Designing a minibinder against the RNA-binding protein KhpA

KhpA is a small bacterial RNA-binding protein. The site of interest is a mostly helical surface, with a hydrophobic middle and charged residues along its edges.

Target sequence: MMEELVRHLVEPIVQHPEAVSIQTIEGEAAIMLELVVHPDDRERIADDKNKTLRSIRTILSAAAGRQAATLDLVEAHGHGAEE

Starting binder sequence: RRRRRRGVVGFLEELVEVAEIQLEARRRRWSPATRRRGEARFAELERILRDFKRYARESDPAARRRWRALQVRLVRRLYDFFEFLFENQ

The predicted pose of the binder on its target:
Amino acid sequence: MMEELVRHLVEPIVQHPEAVSIQTIEGEAAIMLELVVHPDDRERIADDKNKTLRSIRTILSAAAGRQAATLDLVEAHGHGAEE
Amino acid sequence: RRRRRRGVVGFLEELVEVAEIQLEARRRRWSPATRRRGEARFAELERILRDFKRYARESDPAARRRWRALQVRLVRRLYDFFEFLFENQ
Repeated sequence: MMEELVRHLVEPIVQHPEAVSIQTIEGEAAIMLELVVHPDDRERIADDKNKTLRSIRTILSAAAGRQAATLDLVEAHGHGAEE
Repeated sequence: RRRRRRGVVGFLEELVEVAEIQLEARRRRWSPATRRRGEARFAELERILRDFKRYARESDPAARRRWRALQVRLVRRLYDFFEFLFENQ
């Protein structure tokens, strides 16, 4: 649910929706979401002091209710390769 | 067939419902000017959602283009609304 929420919020506003990737890390107390976008879109999302990212976080907080949820915009290094 | 589907229409409907709940939770604490702005922003969300849903069932190319434009507009207005909430707790 939280991954789909972020995906549906981000894909319509980026130039490269095919590059949108979200990794969900579920802990006991919180869900942590890591968002990767195309470098051009990353710059646009960071524009205006991360106002877009702050809005997504506010929506996540409202939709999550009592469950803690966080979102970070991360670099697309390694493609999740951790070997 | 709403039960089987988690399409973008149902998802955006839920977000507008969340926005309404957030408006209702806050508007009594707001000044009259702030309340008026919040209510106007929410009314815009509902209007765009209504148009978005109307075009979502049409397959003709012009209607599909308008549907996608409305999706972008609705998402942008959702961002604006929740930023407004953040600034006016």

The binder meets this surface with its first and third helices. Its Phe11, Leu15, Val75, Tyr79 and Phe82 cover a patch formed by target Leu5, Leu9, Pro12, Ile13, Ile56 and Ile59, while its Glu83 pairs with target Arg54. All structures and effects described here are computational predictions, and none has been tested by experiment. Substitutions are always in the binder, and each step is compared with the baseline, the best design up to that point.

1. F11M, E14A, L78Y and E83Q are predicted to impair binding severely. In the baseline, Phe11 lies against target Leu5 and His8, and Glu83 forms a salt bridge with target Arg54. The variant gives up both ring and charge and cannot be placed reliably, so the damage cannot be traced to one substitution.

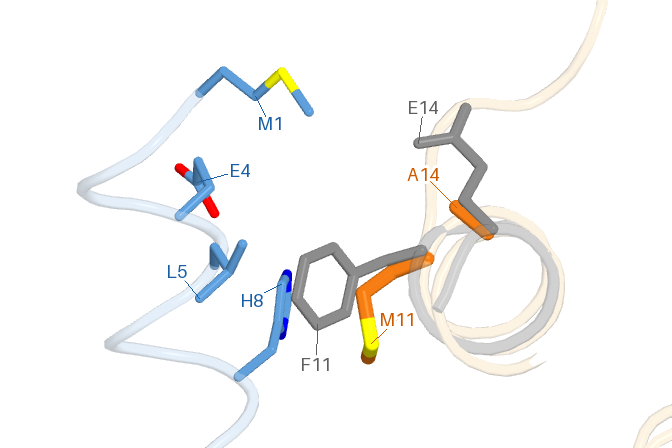
F11M and E14A near target Met1, Glu4, Leu5 and His8, with old side chains gray, new ones orange and target residues blue. Here and below, any dashes link polar atoms that lie close in one sampled model; the description keeps to bonds found in a majority of the models.

2. L15K with E83D is expected to reduce affinity sharply. Binder Leu15 sits among target Leu5, Leu9 and Ile59, where a lysine would bring charge into a nonpolar setting. That seems a likelier cause than shortening the acid at position 83, though there is no dependable bound structure to check.

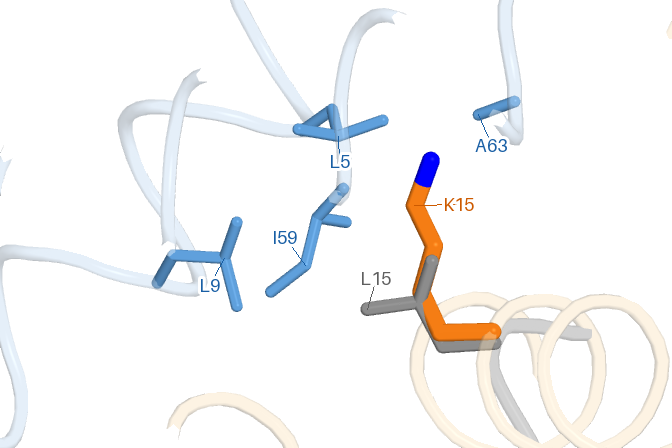
L15K with target Leu5, Leu9, Ile59 and Ala63.

3. The combination of R6M, E14S, Y79F and F82M is predicted to be very damaging. Binder Tyr79 nestles among target Leu9, Ile13, Ser55, Ile56 and Ile59 and hydrogen-bonds to the Leu9 backbone. Phenylalanine lacks the hydroxyl for that bond, and F82M removes a ring from target Thr58 and Ile59. Either loss could explain why the binding mode becomes uncertain.

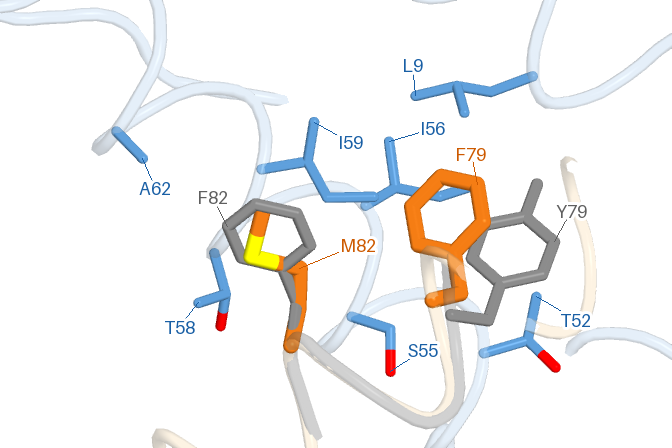
Y79F and F82M with target Leu9, Ser55, Ile56, Thr58 and Ile59.

4. With V18I, Q71V, Y79L and E83Q, a large drop in affinity is expected. Leucine has neither the reach nor the hydroxyl of binder Tyr79, and glutamine cannot keep the salt bridge to target Arg54. These are plausible causes, but the complex is too poorly defined to confirm them.

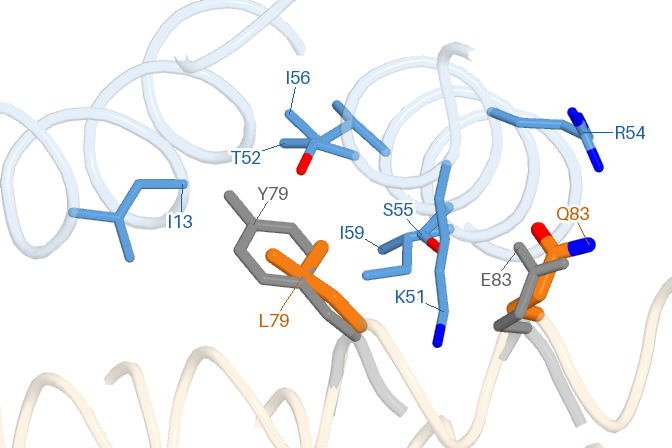
Y79L and E83Q beside target Ile13, Lys51, Arg54, Ser55 and Ile56.

5. R6H, E14P, L15M and V75T are predicted to impair binding greatly. A proline is likely to distort the binder's first helix, while threonine puts a hydroxyl where Val75 meets target Leu9 and Pro12. No convincing arrangement of the two chains emerges.

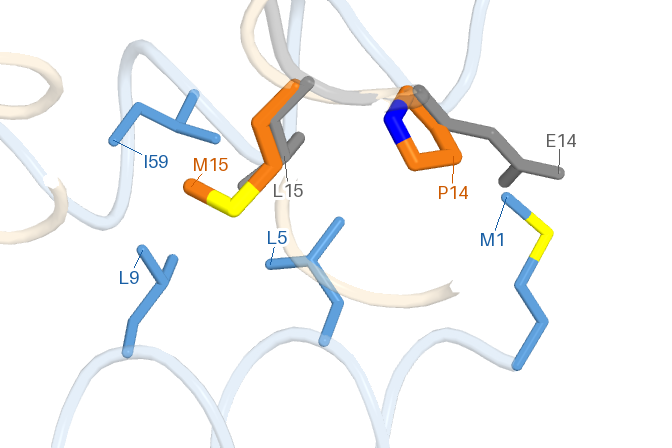
L15M and E14P near target Met1, Leu5, Leu9 and Ile59.

6. Together, F11Y, R76E, F82R and E83Q are expected to reduce affinity markedly. The binder now presents an acid where Arg76 lay against target Ile13, and a base where Phe82 covered target Thr58 and Ile59. Charge in place of that ring looks especially costly, although the new contacts cannot be established.

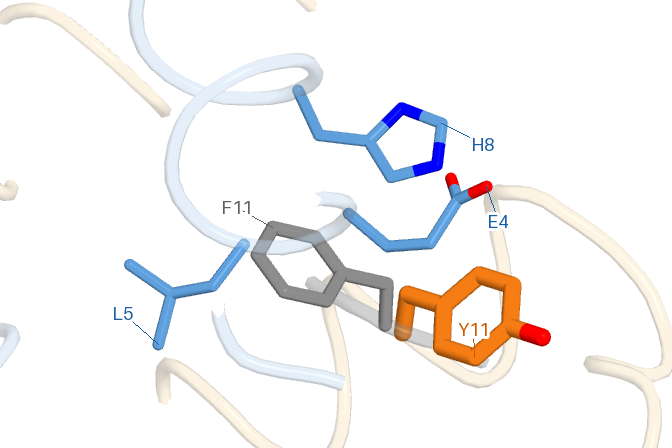
F11Y with target Glu4, Leu5 and His8.

7. V8I and Y79W are predicted to be highly damaging. The first adds a little bulk beside target His8, and the second puts a larger ring, with different hydrogen-bonding geometry, into the niche of binder Tyr79. A poor tryptophan fit may be why the binder finds no clear position.

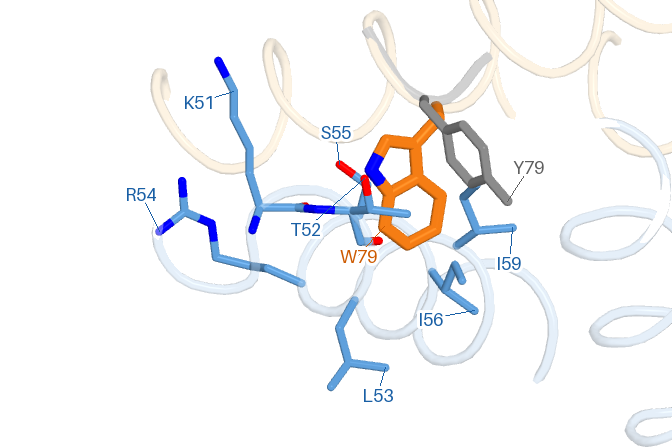
Y79W among target Thr52, Ser55, Ile56 and Ile59.

8. For F11Y, L15E, L78W and F82Y, the prediction is severely impaired binding. The baseline contacts give way to an ill-defined complex. Glutamate in place of binder Leu15 would pay heavily to shed water against target Leu5, Leu9 and Ile59, and the enlarged side chains elsewhere may add crowding.

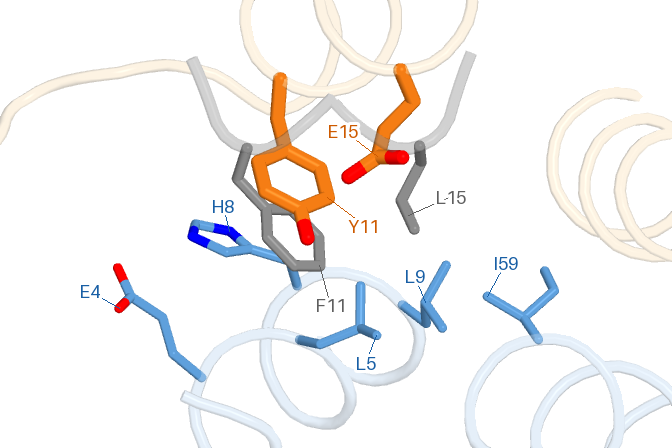
F11Y and L15E beside target Glu4, Leu5, His8, Leu9 and Ile59.

9. L15S paired with E83R is expected to reduce affinity greatly. Serine is too small and polar to reproduce the hydrophobic contacts of binder Leu15, and arginine would face the like charges of target Lys51 and Arg54. Both could contribute to the loss of a credible interface.

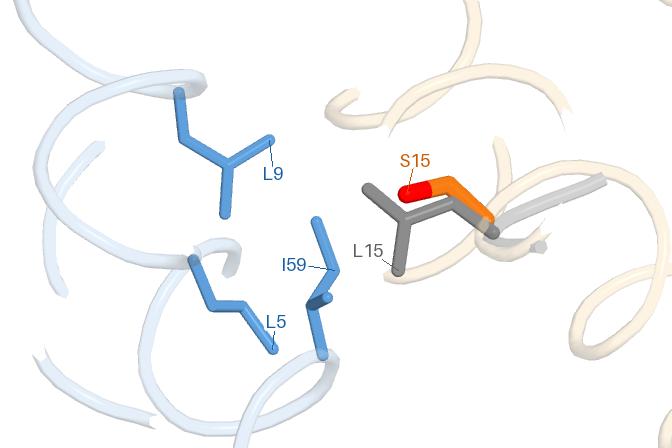
L15S with target Leu5, Leu9 and Ile59.

10. R6E, A25G, E58A and R68N are predicted to be tolerated, leaving binding about the same. Binder Arg6 only grazes target Met1, and glutamate lets that contact go. The other positions have no persistent contact before or after, which probably explains the indifference. The substitutions are not kept.

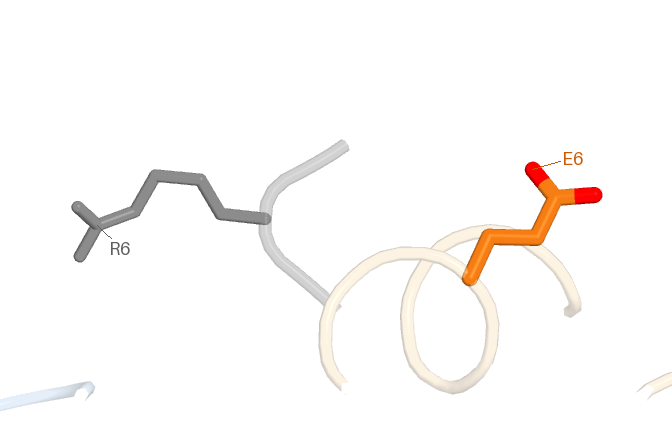
R6E on the binder, with no target residue near enough to draw.

11. Introducing L15M, V18W, R76F and Y79H is predicted to impair binding badly. Tryptophan may be too large where binder Val18 meets target Ala62, and histidine is shorter and more polar than Tyr79. With the variant's placement uncertain, these remain conjectures.

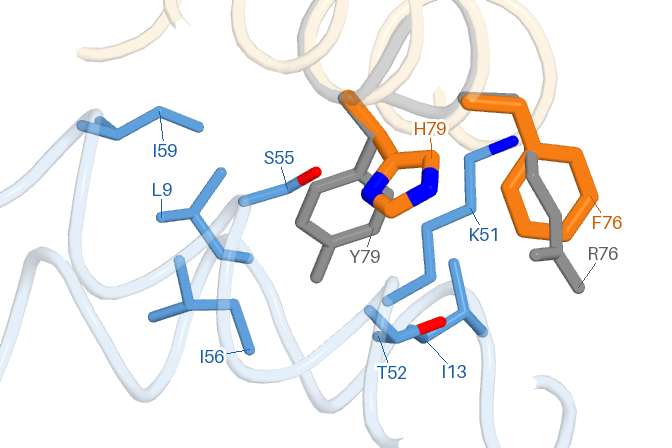
Y79H and R76F near target Leu9, Ile13, Ser55, Ile56 and Ile59.

12. R76P and F86G are expected to reduce affinity steeply. They remove side chains resting on target Ile13 and Arg54, respectively, and no trustworthy complex results. Proline and glycine both disfavor helices, so the trouble may lie in the stability of the binder's third helix.

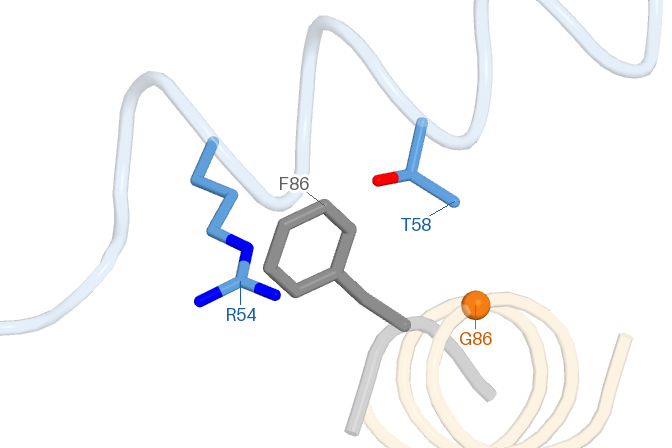
F86G beside target Arg54 and Thr58.

13. The set L15P, V72S, Y79E and F82I is predicted to be strongly damaging. Binder Leu15, Tyr79 and Phe82 all converge on target Ile59 in the baseline. Replacing them with a helix breaker, an acid and a smaller branched residue presumably dismantles the hydrophobic center, and no definite binding mode remains.

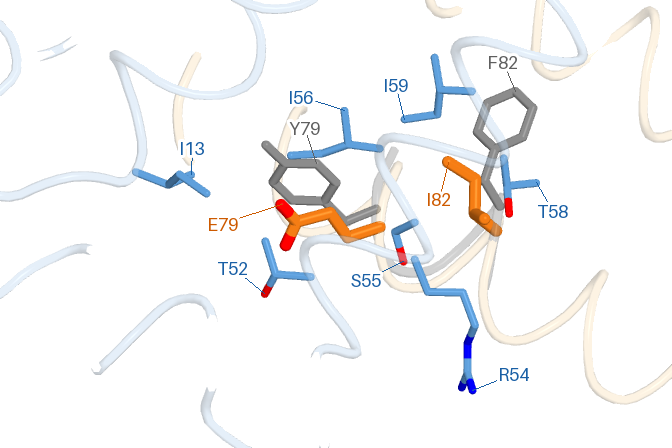
Y79E and F82I with target Ile13, Ser55, Ile56, Thr58 and Ile59.

14. F11W with V75F is predicted to impair binding severely. Both add bulk, the first against target Leu5 and His8, the second against target Leu9 and Pro12. Overfilling one of these spots could explain the unsettled complex, but this step alone cannot say which.

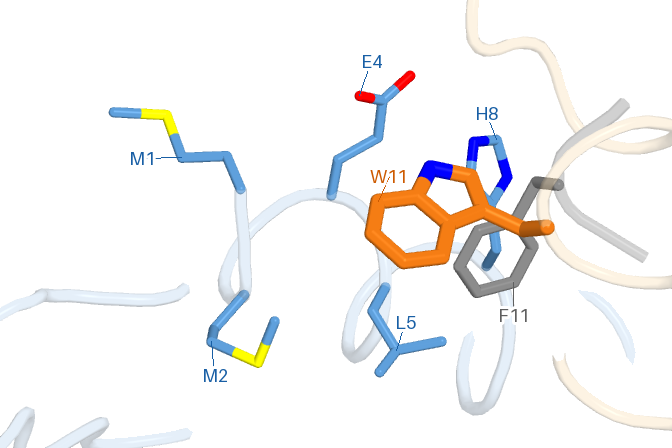
F11W near target Met1, Met2, Glu4, Leu5 and His8.

15. V8Y and Q71M are expected to reduce affinity. Binder Tyr8 keeps the valine's contact with target His8, and Met71 settles against target Pro12, which the glutamine only brushed. The contacts do not explain the decline. The starting design is still the baseline.

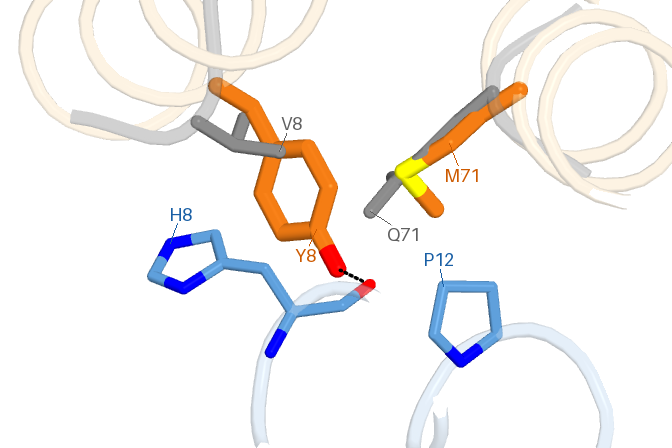
V8Y and Q71M with target His8 and Pro12.

16. Q71R and E83D are predicted to improve binding, and both enter the baseline. Binder Arg71 lies more fully against target Pro12 than the glutamine did. Asp83 gives up contact with target Lys51 but keeps the salt bridge to target Arg54, which binder Glu87 now joins. The shorter acid may make room for this shared pairing, though neither substitution is tested alone. Its acceptance here points to L15K as the main problem in step 2.

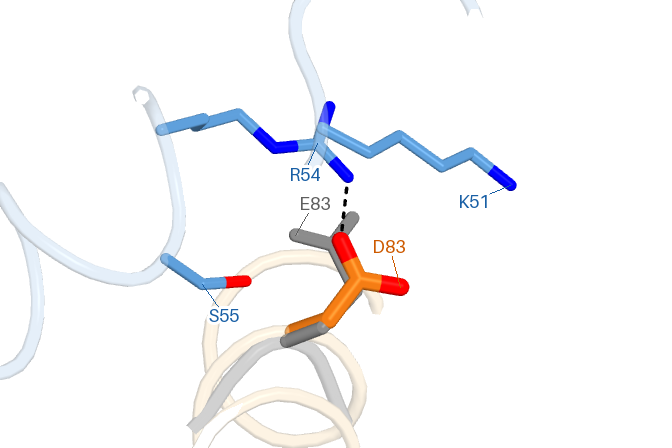
E83D beside target Lys51, Arg54 and Ser55.

17. F11W and R76Y are expected to enhance affinity and are carried forward. Binder Trp11 retains the phenylalanine's contacts with target Glu4, Leu5 and His8, reaches target Met1, and adds a hydrogen bond to Glu4, as an indole NH can and a phenyl ring cannot. Tyr76 takes the arginine's place on target Ile13. Elsewhere, binder Val75 gains target Ile13, Tyr79 gains target Thr52 and Glu87 pairs with target Lys51, while Leu15 loses target Ile59. V75F now looks the likelier culprit in step 14, although the background differs.

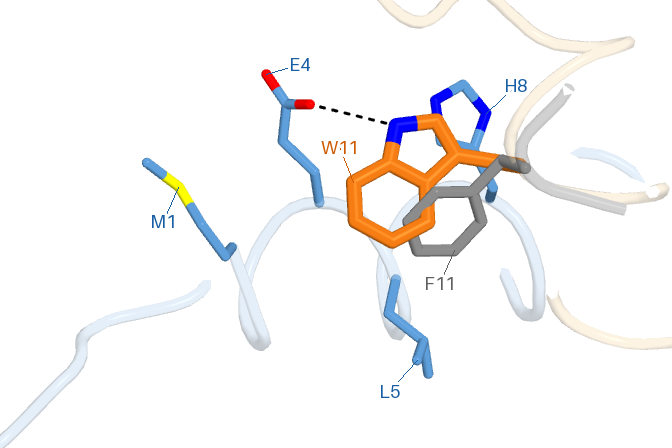
F11W with target Met1, Glu4, Leu5 and His8.

18. The group L12F, R27A, F86A and E87D is predicted to be advantageous and joins the baseline. Binder Phe12 reaches target His8, where leucine made no lasting contact, and position 27 stays out of the interface. Ala86 only skims target Arg54 and Thr58, whereas the phenylalanine rested on that arginine. Asp87 keeps the salt bridge to target Arg54 but not the one to Lys51. Binder Asp83 gains a hydrogen bond to target Ser55 and Phe82 reaches target Ala62, while Tyr79 loses target Ile13 and a backbone hydrogen bond with target Ser55. The net gain cannot be assigned to one substitution.

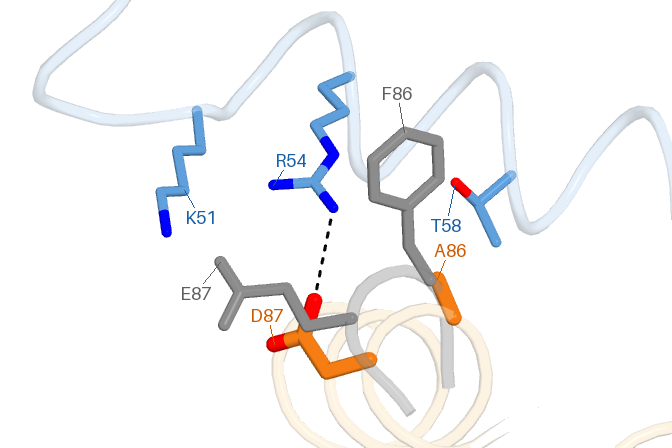
E87D and F86A near target Lys51, Arg54 and Thr58.

19. W11F with Y79L is predicted to impair binding, so the baseline stands. Binder Phe11 loses target Met1 and Leu5 and the hydrogen bond to target Glu4. Leu79 still touches target Ser55 and Ile56 and makes a backbone hydrogen bond with the serine, but loses target Leu9, Thr52 and Ile59. Binder Phe12, Leu15 and Phe82 also shed contacts, suggesting that one or both large rings help seat their neighbors.

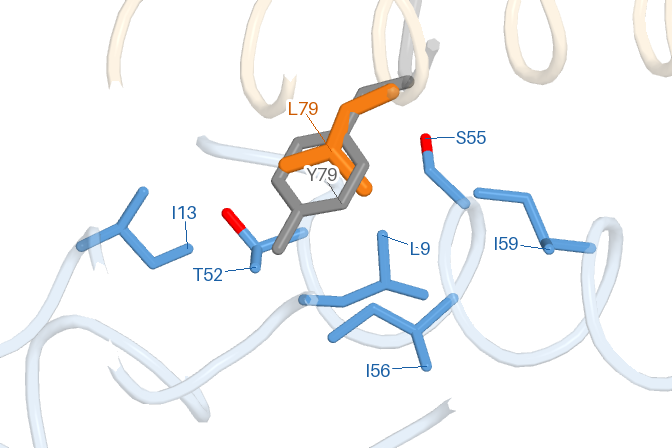
Y79L with target Leu9, Ile13, Thr52, Ser55, Ile56 and Ile59.

The best design is that of step 18, which is predicted to bind far better than the start. It carries F11W, L12F, R27A, Q71R, R76Y, E83D, F86A and E87D.

Final binder sequence: RRRRRRGVVGWFEELVEVAEIQLEARARRWSPATRRRGEARFAELERILRDFKRYARESDPAARRRWRALRVRLVYRLYDFFDFLADNQ

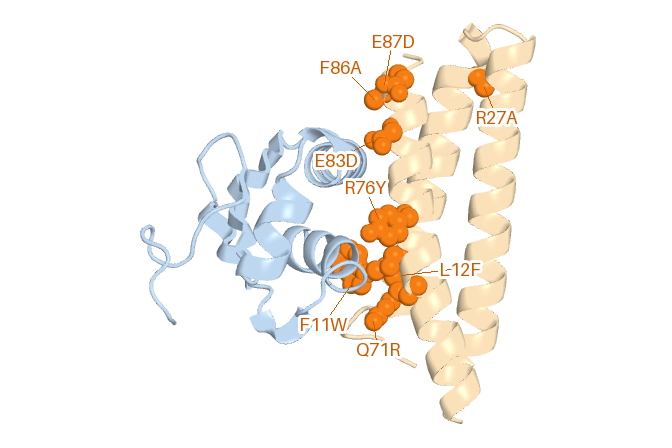
The final complex, with the target pale blue, the binder pale orange and side chains that differ from the start as orange spheres.

Against KhpA, the predictions favor two intact helices presenting a closely fitted hydrophobic face, although substitutions came in groups and individual preferences are inferred. At the center they favor binder Tyr79, whose ring meets target Ile56 and Ile59 and whose hydroxyl can bond to the target Leu9 backbone. Every variant replacing it fares worse. Around it they favor an aliphatic Leu15 against target Leu5 and Leu9, a compact Val75 against target Leu9, Pro12 and Ile13, and an aromatic Phe82 over target Thr58, Ile59 and Ala62.

At the edges, the favored binder has Trp11 and Phe12 beside target His8, with the indole bonding to target Glu4, and Arg71 and Tyr76 over target Pro12 and Ile13. Short acids at binder positions 83 and 87 suit target Ser55 and Arg54, and a ring at position 86 appears dispensable. The predictions argue against charged or small polar residues in the hydrophobic center, extra bulk at binder positions 75 and 79, loss of the acid at 83, and proline within either contacting helix.